The target is an L,D-transpeptidase catalytic domain-containing protein from Nocardioidaceae, possibly one domain of a longer chain. The binder is a 116-residue nanobody, numbered sequentially rather than by an antibody scheme.

Target: MSGTTSLPPDSGEGRRIVFSEGQQRVWLVDDAGKVVRTYLVSGSLTDNLFEGTYEVFSRSRHAIGIDDSGTMEYFVRFTHGTGGAAIGFHTIPVDDGKPVQTRAELGTPQSHGCIRQARRDAIALWDFAPVGTTVVVTA

Starting nanobody: EVQLVESGGGLVQAGGSLRLSCAASGSISRIQDMGWYRQAPGKQRVVVASITNDGIAEYSNSVKGRFTISRDNAKNTVYLQMNSLKPEDTAVYYCWLLDVRNRAYWGQGTQVTVSS

Predicted complex (target, then binder):
Amino acid sequence: MSGTTSLPPDSGEGRRIVFSEGQQRVWLVDDAGKVVRTYLVSGSLTDNLFEGTYEVFSRSRHAIGIDDSGTMEYFVRFTHGTGGAAIGFHTIPVDDGKPVQTRAELGTPQSHGCIRQARRDAIALWDFAPVGTTVVVTA
Amino acid sequence: EVQLVESGGGLVQAGGSLRLSCAASGSISRIQDMGWYRQAPGKQRVVVASITNDGIAEYSNSVKGRFTISRDNAKNTVYLQMNSLKPEDTAVYYCWLLDVRNRAYWGQGTQVTVSS
Repeated sequence: MSGTTSLPPDSGEGRRIVFSEGQQRVWLVDDAGKVVRTYLVSGSLTDNLFEGTYEVFSRSRHAIGIDDSGTMEYFVRFTHGTGGAAIGFHTIPVDDGKPVQTRAELGTPQSHGCIRQARRDAIALWDFAPVGTTVVVTA
Repeated sequence: EVQLVESGGGLVQAGGSLRLSCAASGSISRIQDMGWYRQAPGKQRVVVASITNDGIAEYSNSVKGRFTISRDNAKNTVYLQMNSLKPEDTAVYYCWLLDVRNRAYWGQGTQVTVSS
């Protein structure tokens, strides 16, 4: 599911990840300005990620959620929320062996800060986004 | 409370080297990742390097091949060896860490100035 929805206006330049809070969608944009992948995600239920430009500062193949809320993979971090926890992209968390949401629910806010992705898309973003990659968060 | 203290900054001529250190102290949950940002006057902070608790390092493109990040987990300390320094590396360098609960902490920064 790539290239099916237009990139938001004023979403930056060059190689970058664009995340729209309103559309609950990510675009991966290469250095030629081409959208190489786009997909629905689930971001925060609360207003704890501000619009702006960030950089990937840390990545973890495996991670544990805040307050033991489950485990996730392919965590790519680019900022932190108002409570000081790092915010980034990762897979849909698994808690007690069960995903915390379905894939069909992607496209609606579900989390308390981070951006949940189908595993295939999380791997693609991971491969796209080494440390230093620009992340643009839009409305 | 967690405190991060950077040291090792200073003035150096282009082509020279510096080694930064950052020690974490206080009531720290187990540390996950550590790393460095820098911020030049009038510019946004930019990422320099990160390192996982088991030693996997990543670097921004502007410093690859010149800078090496390392850590001493017994001392809760991260290091940045900066070689082949350029005037463009002039900035305040900040360390950061993530604990295992995914909370981030930042240092106060140390100035690095590279003269031509």

The site is built mostly from target strands, including Glu55 to Arg59, Phe75, Arg77, His80 and Gly84 to Ala86, with loop residues such as Ile66 and Val131 alongside. Nothing here is measured in a lab: every structure and outcome is a computational prediction.

## Step 1: E58D and R103S

When E58D and R103S go into the binder, predicted affinity falls sharply. Binder Glu58, in CDR2, forms a salt bridge with target Arg59 and rests against Val131, while Arg103, in CDR3, only grazes target Gly84 and Ala85. Aspartate keeps the charge with less reach, and serine removes a long cation. The variant has no reliable placement, so neither edit can be singled out.

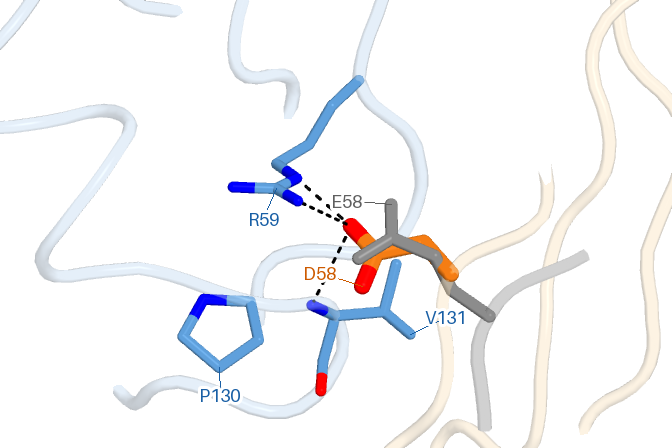
E58D near target Arg59, Pro130 and Val131, with the old side chain gray, the new one orange and the target's residues blue. These views use one predicted model apiece and draw its polar contacts as dashes; the description keeps to bonds found in a majority of the models.

## Step 2: N102A and R103M

Modelled affinity after N102A and R103M is reduced. Binder Asn102, in CDR3, touches target Phe75 and Ala86 and hydrogen-bonds to Arg77 and the Ala86 backbone. Alanine keeps only the main-chain pairing with Ala86, and binder Gln32 also loses its bonds to target Ser60 and Arg77. Met103 settles against target Gly84 and Ala85, and binder Arg101 reaches Ile66, but these gains apparently do not make up for the losses.

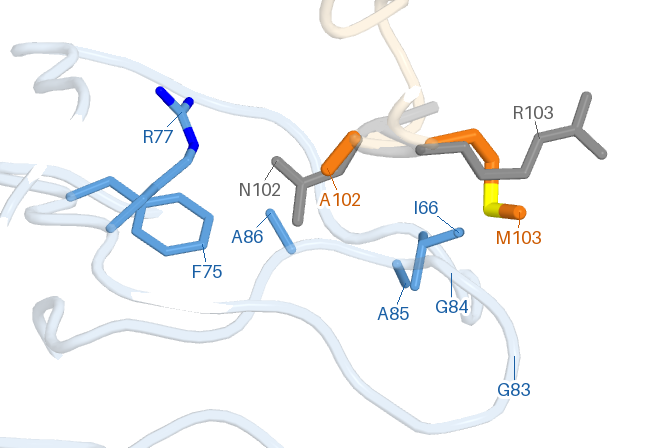
N102A and R103M beside target Phe75, Arg77 and Gly84 to Ala86.

## Step 3: D33P and V100D

The D33P and V100D variant is predicted to be beneficial, and it becomes the current lead. In CDR1, Pro33 gives up the aspartate's hydrogen bond to target Ser58 and salt bridge with Arg77, and the Gln32 bonds disappear too. Position 100, in CDR3, just brushes target Ile64 before and after. Binder Val47 gains contact with target Val131, and Leu98 with Ala86. Proline may stiffen its loop usefully, but the contacts do not clearly explain the gain.

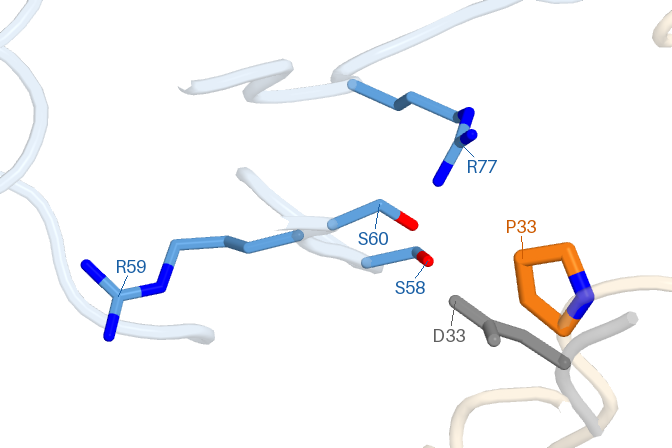
D33P near target Ser58, Ser60 and Arg77.

## Step 4: S50I and N102S

Given S50I and N102S, predicted binding drops steeply. Binder Ser50, in CDR2, lies at the edge of contact with target Phe57, Ser58 and Val131, where a branched isoleucine may not fit. Serine at 102 may be too short to reach target Phe75 and Arg77 as asparagine does. No dependable complex emerges to test either idea.

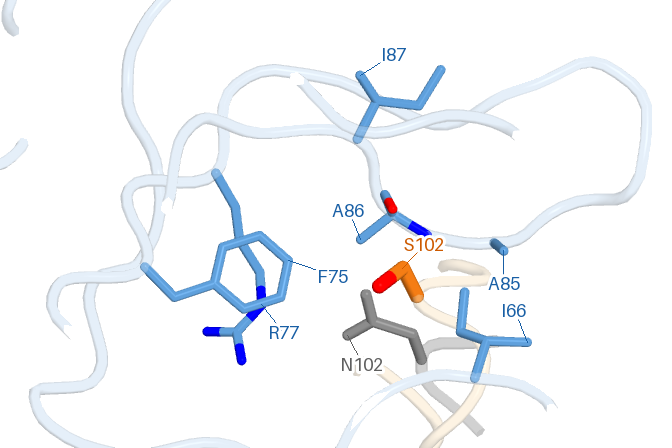
N102S laid onto the earlier pose, near target Phe75, Arg77 and Ala86.

## Step 5: N102E and A104G

With N102E and A104G, the variant is expected to surpass the current lead, and it takes over. Binder Glu102 turns the hydrogen bond with target Arg77 into a salt bridge, keeping the Phe75 contact and the main-chain pairing with Ala86. Gly104, also in CDR3, keeps alanine's backbone bond to target Gly84, and binder Leu98 shifts from Ala86 to His80. Giving Arg77 an acidic partner again is a plausible source of the gain, though the glycine may contribute.

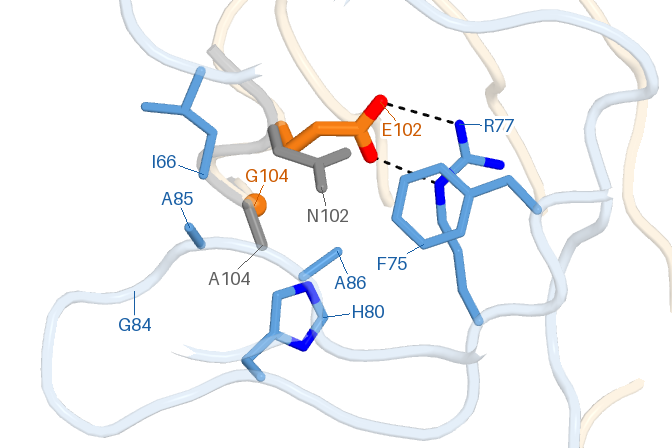
N102E and A104G beside target Phe75, Arg77, His80, Gly84 and Ala86.

## Step 6: E58D and G104A

Putting E58D and G104A into the binder lowers its computed affinity. Asp58 retains both the salt bridge with target Arg59 and the Val131 contact, so the visible changes lie around CDR3. Ala104 leans on target His80 and loses the backbone bond to Gly84. Binder Leu98 and Trp106 leave His80, with Leu98 moving to Phe57, and Glu102 trades Phe75 for Ala85. The methyl group may displace the loop, although alanine did bond to Gly84 in earlier designs and the shorter acid may also cost something.

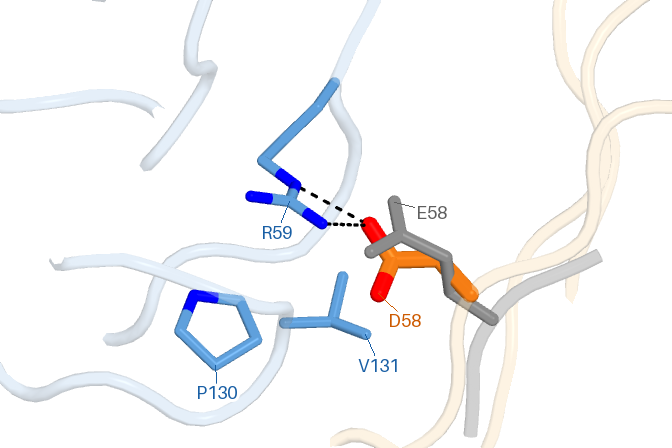
E58D beside target Arg59, Pro130 and Val131.

## Step 7: E58Q and Y59F

After E58Q and Y59F, predicted affinity is greatly reduced. Binder Gln58 still lies against target Val131, but a hydrogen bond to the Arg59 backbone replaces the salt bridge. Its CDR2 neighbour at 59 hardly meets Val131 with or without the hydroxyl. Since glutamine is about the size of glutamate, the lost charge is the likelier cause.

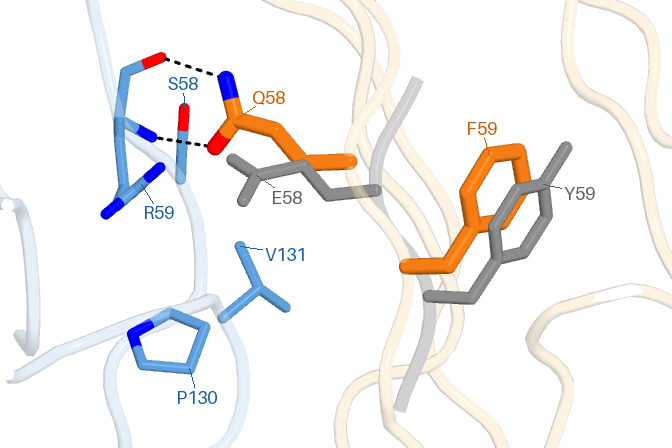
E58Q and Y59F near target Arg59, Pro130 and Val131.

## Step 8: E102P and R103E

The computed verdict on E102P and R103E is strongly detrimental. Proline at binder 102 has neither a charge for target Arg77 nor a backbone NH to offer in main-chain pairing, while R103E reverses a charge beside target Gly84 and Ala85. The binder finds no convincing position, plausibly because this stretch of CDR3 is disrupted.

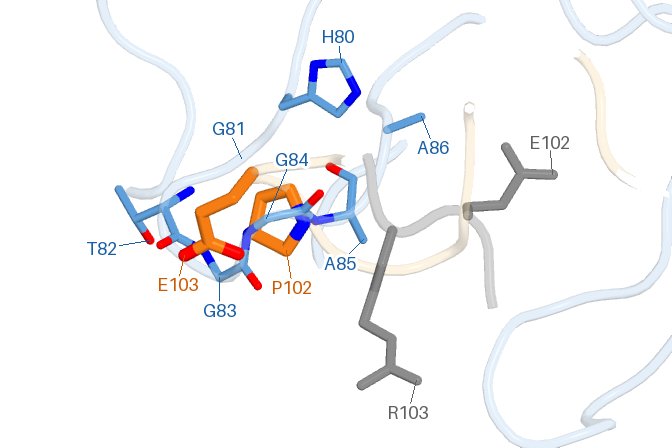
E102P and R103E laid onto the earlier pose, near target His80 and Gly84 to Ala86.

## Step 9: E58L and E102Y

Modelled binding, given E58L and E102Y, drops a long way. Leucine and tyrosine could in principle cover target Val131 and Phe75, but neither can form a salt bridge with Arg59 or Arg77. Removing both acids together may explain why the docking becomes uncertain.

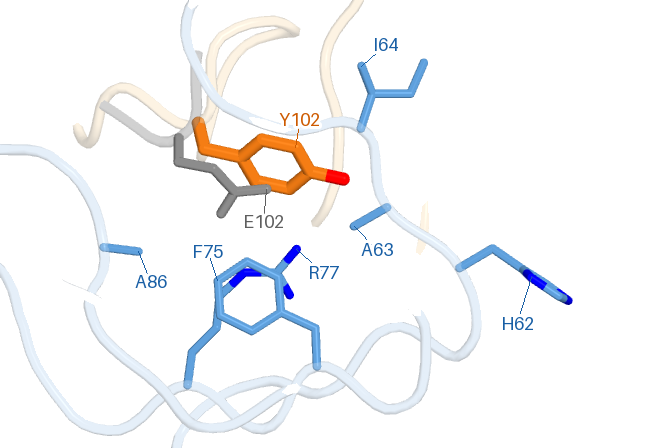
E102Y laid onto the earlier pose, near target Phe75, Arg77 and Ala86.

## Step 10: S50R and T52H

S50R with T52H is expected to fall far short of the current lead. Both small CDR2 residues make only marginal contact, Ser50 near target Phe57 and Ser58, and Thr52 near Arg59. The edits add bulk and positive charge facing a surface that already carries arginines. Crowding or repulsion could follow, but there is no trustworthy structure to inspect.

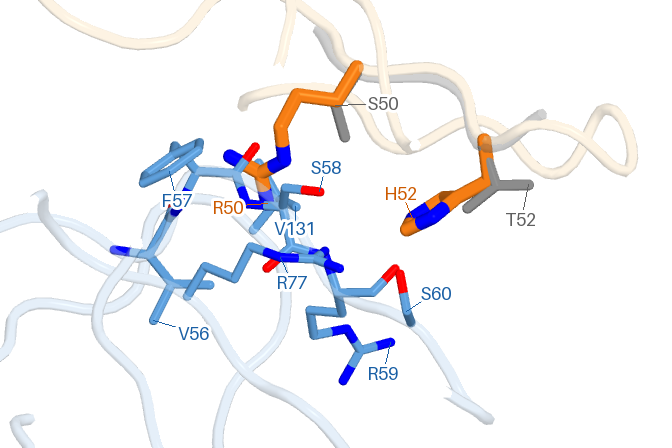
S50R and T52H laid onto the earlier pose, near target Phe57, Ser58, Arg59 and Arg77.

## Step 11: R103L and G104H

Once R103L and G104H are introduced, predicted affinity falls heavily, and the binding mode is unresolved. Binder Gly104 sits close enough to target Gly84 for their backbones to bond, which probably leaves little room for a histidine ring. Leucine also removes the charge at 103, with an effect that cannot be separated.

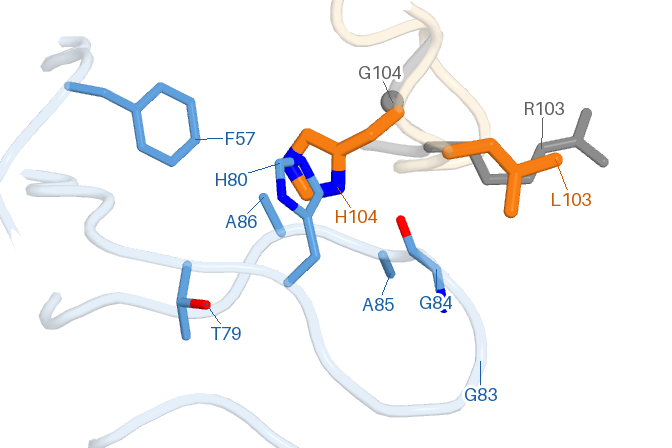
G104H and R103L laid onto the earlier pose, near target His80, Gly84 and Ala85.

## Step 12: T52F and R101K

Computed affinity after T52F and R101K is much lower, with no credible arrangement of the two chains. Binder Thr52 only skims target Arg59, and Arg101, in CDR3, is similarly peripheral to Ile66 and Ala85. These faint contacts explain little. Lysine preserves the charge, so the large ring at 52 is the more natural suspect.

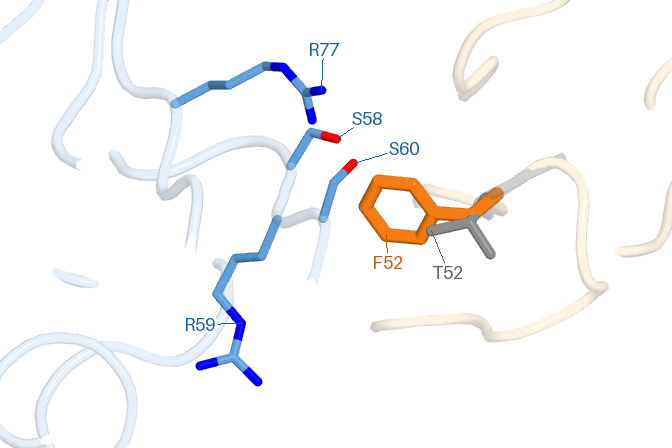
T52F laid onto the earlier pose, near target Ser58, Arg59 and Ser60.

## Step 13: E58F and R101N

The E58F and R101N variant is predicted to be highly detrimental and cannot be docked with any certainty. Phenylalanine puts an uncharged ring where binder Glu58 pairs with target Arg59, and asparagine shortens and neutralizes position 101. The result fits a need for the acid at 58 without isolating it.

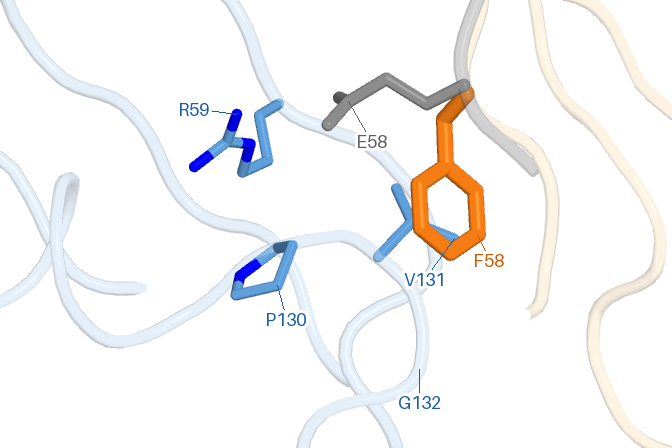
E58F laid onto the earlier pose, near target Arg59, Pro130 and Val131.

## Step 14: E58Y and G104E

With E58Y and G104E, predicted binding drops markedly. Tyrosine's hydroxyl cannot supply the charge that binder Glu58 offers target Arg59, and glutamate at 104 brings a long side chain to the close approach at Gly84. Either could account for the lack of a well-defined complex.

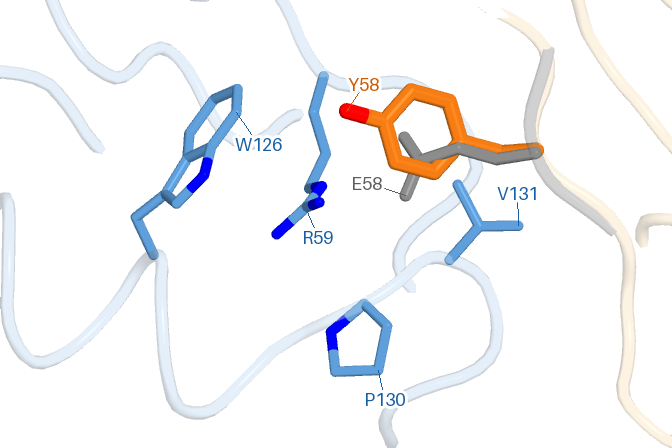
E58Y laid onto the earlier pose, near target Arg59, Trp126 and Val131.

## Step 15: P33D and W96L

Given P33D and W96L, the variant is expected to bind far less well than the current lead. It adopts a different pose, in which binder Asp33 forms a salt bridge with target Arg77, hydrogen-bonds to Ser60 and the Ile64 backbone, and touches Ala63 and Ile64. In CDR3, Trp96 covers target Phe57 and Ser58, whereas Leu96 ends up at Ile64. Asp33 is compatible with the original pose in the starting design, so losing the broad indole probably drives the shift.

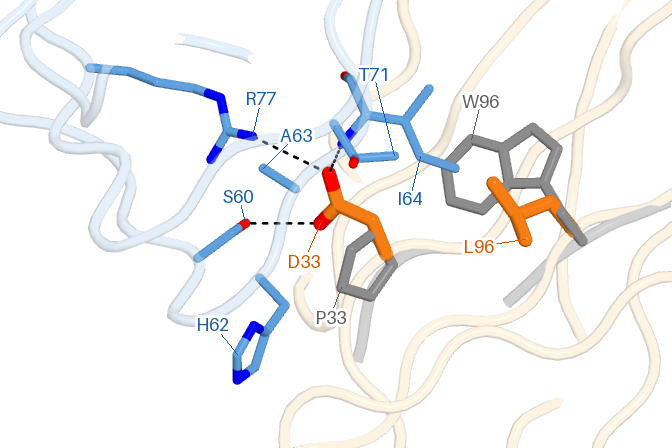
P33D and W96L, with the old binder laid onto the new pose, near target Ser60, Ala63, Ile64 and Arg77.

## Step 16: P33V and S50D

Adding P33V and S50D cuts modelled affinity severely and leaves the binder's position in doubt. Valine removes proline's backbone constraint near target Ser58 and Arg77. Aspartate at binder 50 brings a charge close to the nonpolar Phe57 and Val131, where shedding water could be costly. Neither explanation is established.

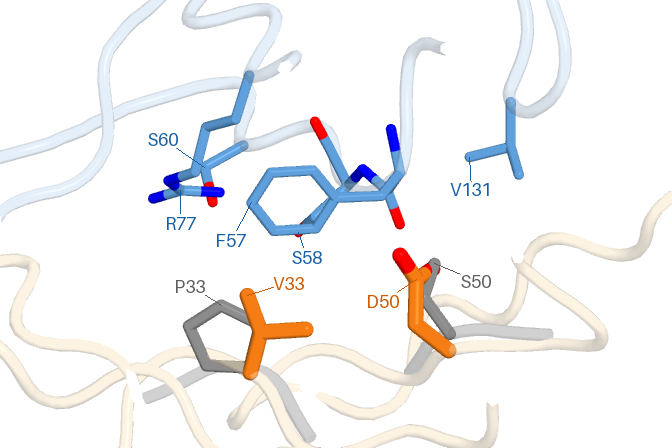
S50D and P33V laid onto the earlier pose, near target Phe57, Ser58, Arg77 and Val131.

## What the target wants

The best design is the one from step 5, carrying D33P, V100D, N102E and A104G. It has a confidently modelled interface and is predicted to bind far better than the start.

Final nanobody: EVQLVESGGGLVQAGGSLRLSCAASGSISRIQPMGWYRQAPGKQRVVVASITNDGIAEYSNSVKGRFTISRDNAKNTVYLQMNSLKPEDTAVYYCWLLDDRERGYWGQGTQVTVSS

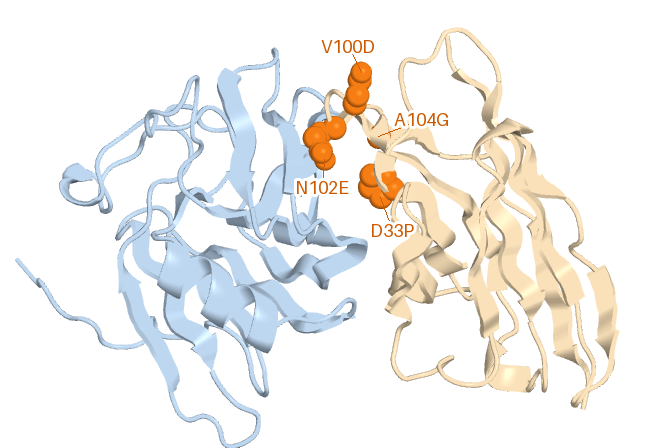
The final complex, with the target pale blue, the binder pale orange and the side chains that differ from the start as orange spheres.

The predictions favor two acids on the binder: Glu58 paired with target Arg59 beside Val131, and Glu102 paired with Arg77 beside Phe75. They also favor a CDR3 backbone that bonds to target Ala86 and Gly84, with glycine at 104. Nonpolar contact comes from binder Trp96 on target Phe57 and Ser58, Leu98 on Arg77 and His80, and Trp106 on His80. Framework Val47 meets target Glu55, Phe57 and Val131 and adds a backbone bond to Glu55. Val47, Leu98 and Trp106 are never edited, so their support is structural only.

The modelled outcomes favor keeping Pro33 and Asp100 together and binder positions 50 and 52 small. They argue against neutralizing 58, placing proline or a very short side chain at 102, enlarging 104 or shrinking Trp96. Every step combines two edits, so each preference remains an inference about the individual position.